The target is an SXP/RAL-2 family protein from Strongylidae nematodes, with an Ani s 5-like cation-binding domain. Its binding site combines a lysine-rich helical region with largely hydrophobic residues near both ends of the chain.

Target sequence: MRAFIFATLLVALCYADDSSLFIDELEELVPSMQDKNELEGLEEDETMIRYDKKKKLDEILARQSEDIKKAYAMQVEREKLKHRENFEKKMVKATNPAVKEYLQQIEAINNDLSISEQSAKEKIKNVGLTTFPQV

The starting design is a helical minibinder of 65 residues: SNYSEREKRQIKLNAEMAVEALAGPDDDDLQEEAMRLLRGEDDPDAVMQILLDFIAKIKRARRRR

The two are predicted to dock like this:
Amino acid sequence: MRAFIFATLLVALCYADDSSLFIDELEELVPSMQDKNELEGLEEDETMIRYDKKKKLDEILARQSEDIKKAYAMQVEREKLKHRENFEKKMVKATNPAVKEYLQQIEAINNDLSISEQSAKEKIKNVGLTTFPQV
Amino acid sequence: SNYSEREKRQIKLNAEMAVEALAGPDDDDLQEEAMRLLRGEDDPDAVMQILLDFIAKIKRARRRR
């Protein structure tokens, strides 16, 4: 019973760090409140397949000024590099093979564009349940 | 306590693994503190509290800016 608290907290915490589509980064840059609201709705949608979210994000980006497109591209590249560096440091730092496997599975789920956020949350929960056996 | 010695060891191991899995590159001090507290604790309820406190601390640290 109490062991579900650990699995649930791990899932929630992993999800707080998910930035695979970089929607917030565009939301901060666009001047239109209508575009900001559309991006916020896209970010909050947990049932849309991530590939479809990316497609809608790209449509919004395509209608922005060249200055905004350049700023977004630079910020996304910075965030991708930061994320990769952080993931590599965690993998080197982890000593337990079960923890390494957990981190690799979470990274794969967070990069999977063929699923929704709802499905990703369920997959992350299941990885946690197999990583932290209930006694 | 309602836990066997084997169950106590597994609960402690799970908490240690959770700390290692959740700590990011900027959480070294918090990770060291949590691991030190876990080494000194055998009571399962206290172990669970140490893990919950660690999670709250790293979430708070990550929201600061």

All structures here are modeled, so every effect on binding is a prediction rather than a measurement. Each variant's mutations are made in the best binder so far, called the reference.

We begin with M17L/P25W. M17, in the binder's first helix, rests against target V99 and F132, while loop residue P25 meets target N86 and K89. With this pair, we see looser predicted binding. No reliable complex emerges; leucine may lack methionine's reach, or the loop may need proline's rigidity.

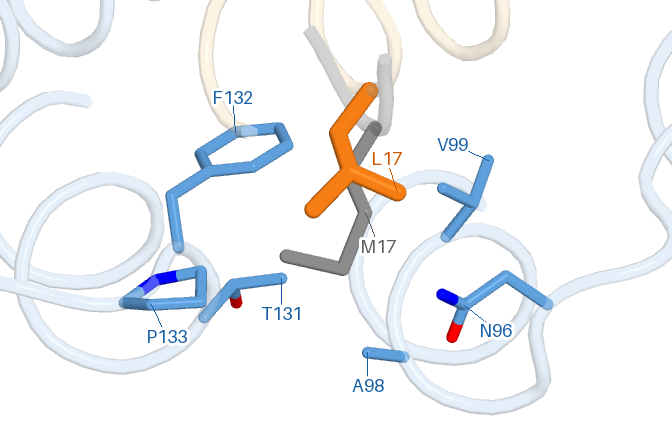
M17L near target V99 and F132, with the old side chain gray, the new one orange and target residues blue. Only one of the repeated predictions is pictured each time, with dashes for its possible hydrogen bonds; the text counts only contacts that most of the models share.

In E20V/M48A, the original E20 hydrogen-bonds to target T95 and touches A94 and V99, while M48 in the third helix contacts target F6. The binder is expected to attach far less firmly. Its placement becomes uncertain, possibly because valine's side chain cannot hydrogen-bond, though M48A also removes hydrophobic surface.

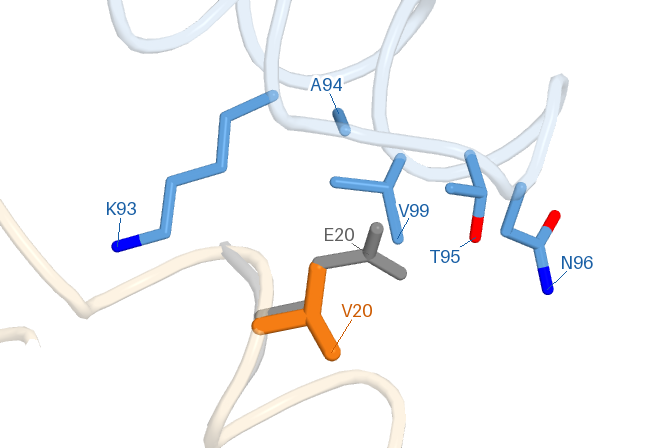
E20V overlaid on the reference pose, near target A94, T95 and V99.

N14Y/A21V alters the first helix. N14 touches target F132 and hydrogen-bonds to the P133 backbone; A21 touches target Y102 and bonds to K90 through its own backbone. This form is predicted to perform on a par with the reference and is not kept. The binder shifts: tyrosine reaches target A7 and valine reaches F132, but the P133 hydrogen bond disappears, so gains and losses may cancel.

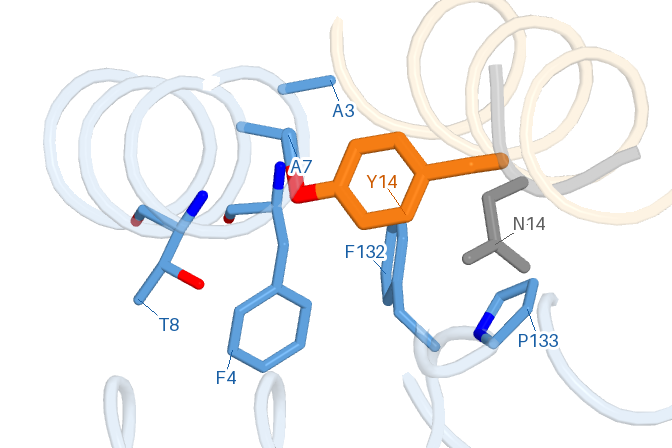
N14Y beside target A7, F132 and P133.

Next the binder is changed by E7R/L22Q. E7 lies against target V135, and L22 grazes target K90. What follows is a predicted impairment. Arginine hydrogen-bonds to the target backbone at V135, and glutamine at V11. Placing polar glutamine against hydrophobic target V11 and C14 may cost more than these bonds return.

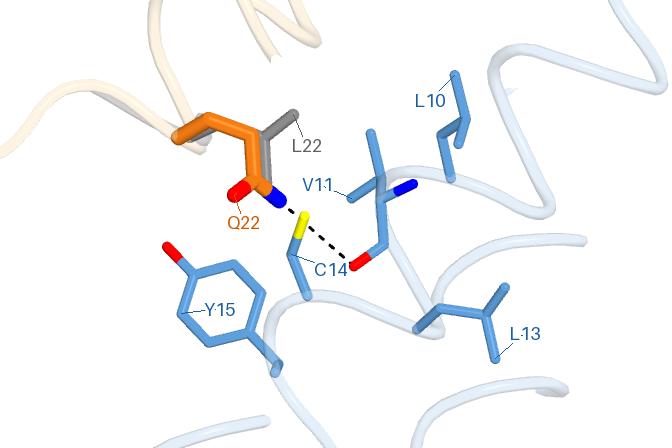
L22Q beside target V11 and C14.

D28F replaces a second-helix aspartate that forms a salt bridge with target K93. Carrying it, the binder is greatly impaired in modeled binding. No dependable pose is found, suggesting that this reference relies on the charge pair.

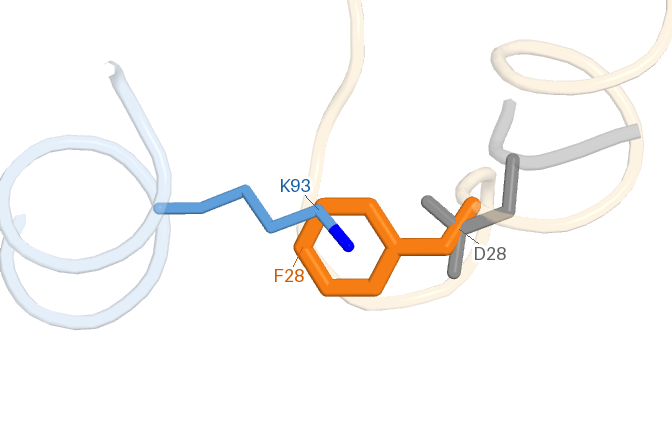
D28F beside target K93.

Y3E/D45N changes Y3, which hydrogen-bonds to target R2, and D45, which has no lasting target contact. Predicted binding holds about steady, and the reference stays. The R2 bond is lost, perhaps offset by new contacts from binder E7 to target M1 and binder N14 to target F4.

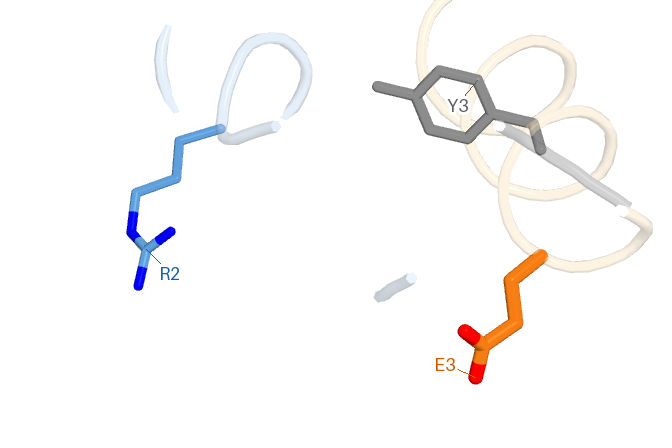
Y3E near target R2.

A21I enlarges the alanine beside target Y102 and K90. The binder is predicted to attach more firmly, and this becomes the reference. Isoleucine keeps the backbone bond to K90 and touches target V99, Y102 and F132 together, probably filling a hydrophobic hollow. The smaller valine tried earlier did not reach V99.

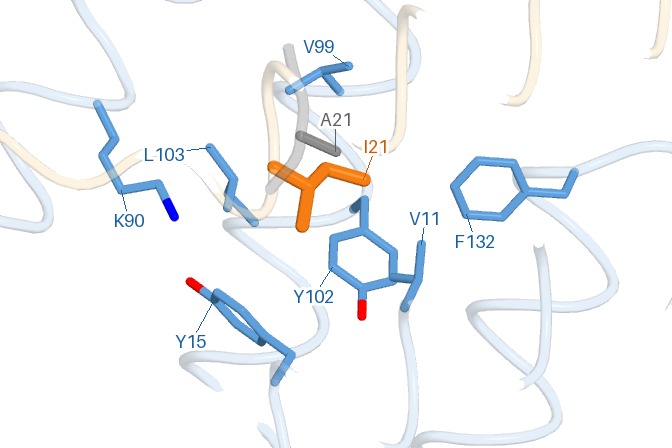
A21I among target K90, V99, Y102 and F132.

A23V/I55L involves loop residue A23, which brushes target K90, and third-helix I55, which makes no stable target contact. This form performs worse than the reference in the prediction. Valine only skims target K90 and K93, and leucine gains no partner, so the contacts leave the decline unexplained.

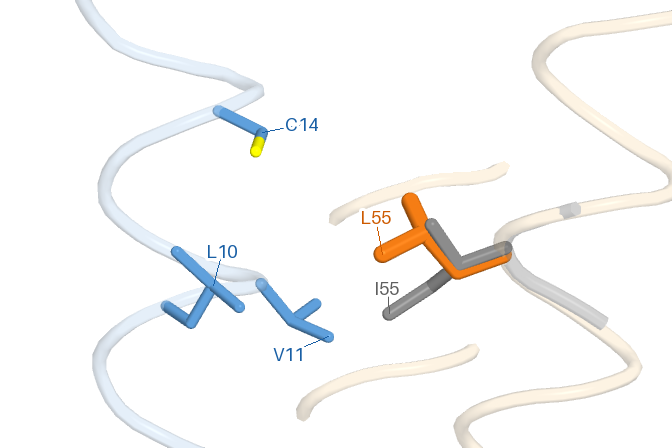
I55L with target L10, V11 and C14.

With Q10V/L22E, the binder changes where Q10 meets target P133 and V135 and where L22 now meets target C14. The computed result is weaker binding. Valine keeps its partners, but glutamate moves to target L13, and binder I11, M17 and A18 each lose a contact. A charge may sit poorly along this greasy stretch.

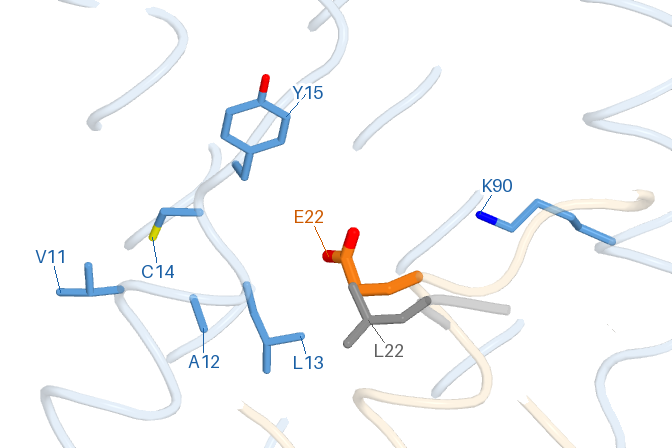
L22E near target L13 and C14.

E20K reverses the charge of the glutamate that bonds to target T95 and leans on V99. Relative to the reference, predicted binding is severely impaired. The binder cannot be placed with confidence, plausibly because lysine cannot accept hydrogen bonds and brings positive charge near the target's lysines.

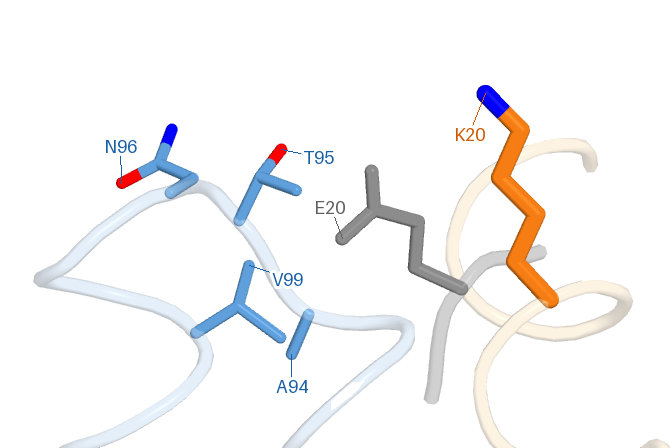
E20K near target T95 and V99.

L22V/I55L shortens the leucine touching target C14 and again changes I55, away from the interface. We see looser binding in the model. Valine only grazes target Y15 and K90, suggesting it is too short for C14, although I55L has now appeared in two weaker variants and may contribute.

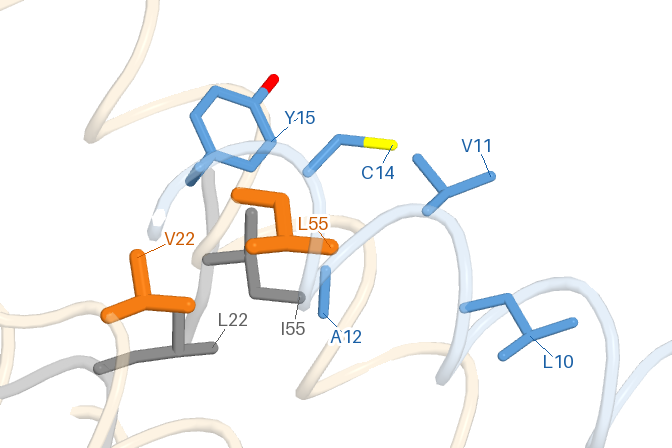
L22V/I55L with target V11, C14 and Y15.

A18M/I58L changes A18, which touches target F132, and I58, which has no steady partner on the target. The binder is expected to hold more firmly, and both mutations join the reference. Methionine spans target F4, A7, T8, V11 and F132. That wider hydrophobic contact may outweigh binder M48 leaving target F6, though I58L's share cannot be separated.

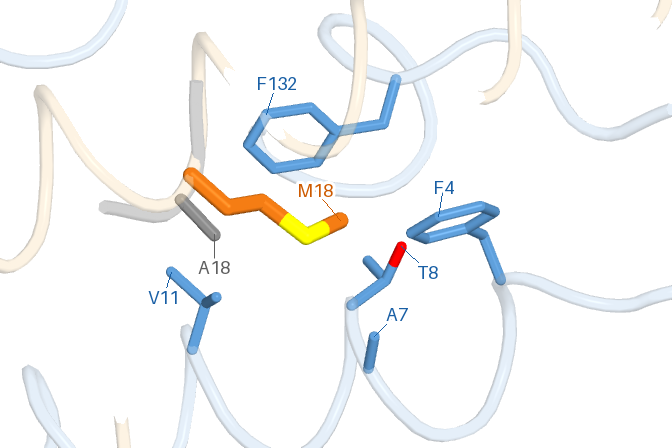
A18M among target F4, A7, T8, V11 and F132.

D27E/D28F pairs a change at D27, a loop residue without stable target contacts, with another replacement of the salt bridge to target K93. This form is predicted to outperform the reference and replaces it. Phenylalanine lies against target K90 and K93, probably along their hydrocarbon stems, while binder A23 and P25 also engage K90. Since D28F alone fared far worse, its value seems to depend on D27E, the mutations adopted in between, or both.

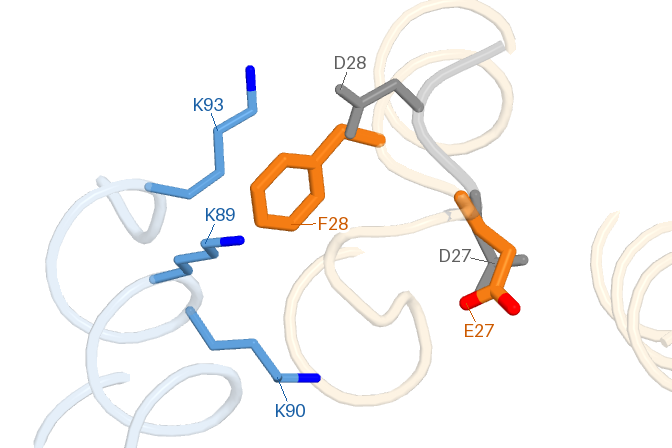
D27E/D28F near target K89, K90 and K93.

The binder is next changed by I11M, at a residue resting on target V135. No net effect on binding is predicted, so isoleucine stays. Methionine adds a contact with target A3, apparently too peripheral to matter.

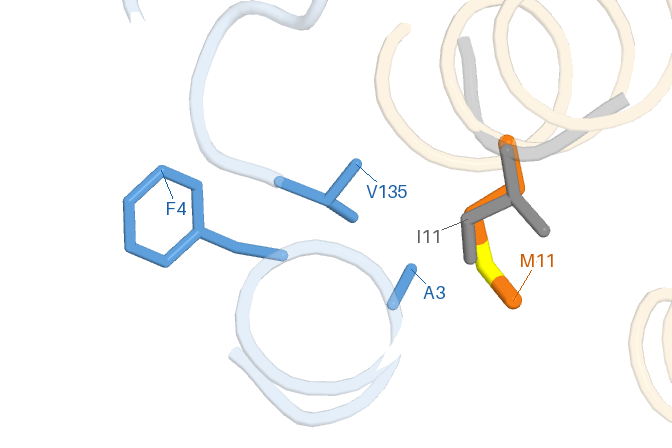
I11M near target A3 and V135.

In Q31H/L51M, Q31 starts against target K93 and L51 just reaches target A7. Carrying both mutations, the binder is much impaired in computed binding. Histidine still meets K93 and methionine brushes target F6, but binder A23, P25 and F28 all lose target K90. Either mutation may have displaced the loop and second helix.

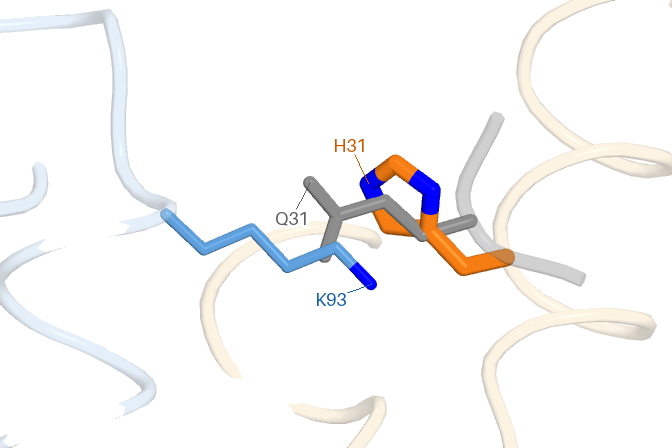
Q31H beside target K93.

N14D/E32L alters two polar residues. N14 bonds to the backbone of target P133 and touches F4 and F132, while E32 forms a salt bridge with target K93. Here we see far looser predicted binding, with no trustworthy pose. Aspartate lacks asparagine's hydrogen-bond donor and leucine cannot pair with a charge, so either loss could be responsible.

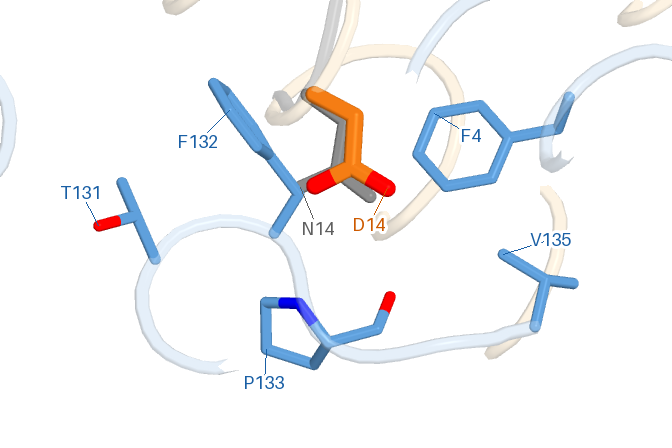
N14D overlaid on the reference pose, near target F4, F132 and P133.

N2F/Q10N changes N2, which has no persistent target contact, and Q10, which lies on target P133 and V135. The modeled binder attaches more firmly, and both mutations are carried forward. Asparagine keeps P133 and hydrogen-bonds to the backbone of target Q134, while binder L13 also meets P133. The shorter amide may fit the target's tail better, though an indirect effect of phenylalanine, which finds no steady partner, remains possible.

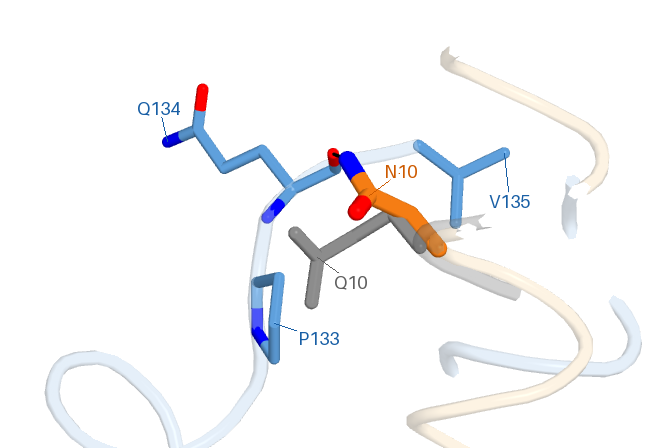
Q10N beside target P133, Q134 and V135.

Y3W enlarges a residue that now only brushes target M1. This form is predicted to bind about as well as the reference, which is retained. Tryptophan rests on target R2, but contact between two chain ends probably adds little.

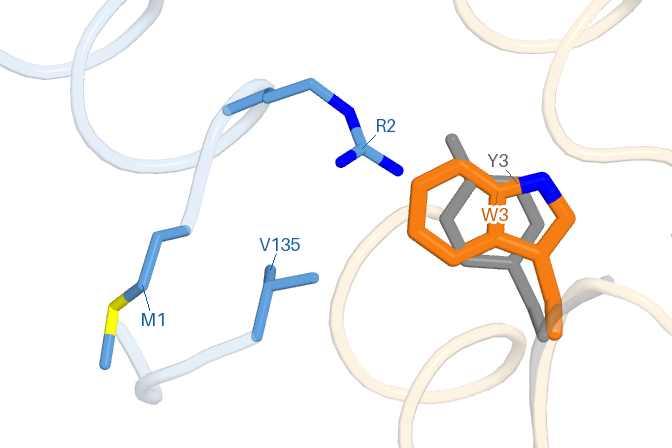
Y3W near target M1 and R2.

E20Y/A23S changes two residues whose backbones bond to target K90; E20 also bonds to target T95 and touches V99. A large predicted impairment follows. No convincing complex forms, consistent with tyrosine failing to reproduce glutamate's bonds, although serine may play a part.

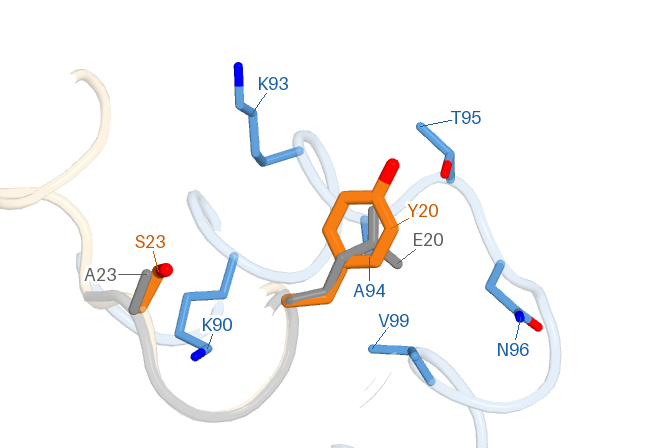
E20Y/A23S overlaid on the reference pose, near target K90, T95 and V99.

The best design overall carries N2F/Q10N/A18M/A21I/D27E/D28F/I58L. Its interface is modeled with confidence, and its predicted binding is far better than the starting design's.

Final sequence: SFYSEREKRNIKLNAEMMVEILAGPDEFDLQEEAMRLLRGEDDPDAVMQILLDFIAKLKRARRRR

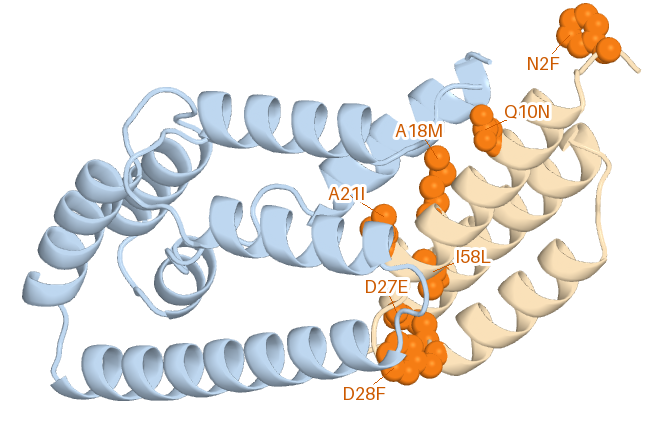
The final complex, with the target pale blue, the binder pale orange and side chains that differ from the start as orange spheres.

Against this target, the predictions favor a first helix with substantial hydrophobic side chains. Binder M17, M18 and I21 gather around target F132, with I21 also reaching V99 and Y102; A21I is the only gain traced to a single mutation. Polar anchors flank this patch: asparagines at binder positions 10 and 14 bond to the backbone of the target's tail, and glutamate at 20 holds target T95. Leucine at 22 appears to suit target C14. Further along, binder A23, P25, F28, Q31 and E32 engage the target's lysines through packing, a backbone hydrogen bond and a salt bridge.

The predictions argue most clearly against replacing binder E20. On the less direct evidence of paired mutations, they also discourage a polar or shorter residue at 22, stripping the polar bonds from 14 and 32, and disturbing the contacts around target K90. Phenylalanine at 28 is favored only alongside other changes, so avoid trading away that salt bridge without checking the surrounding interface.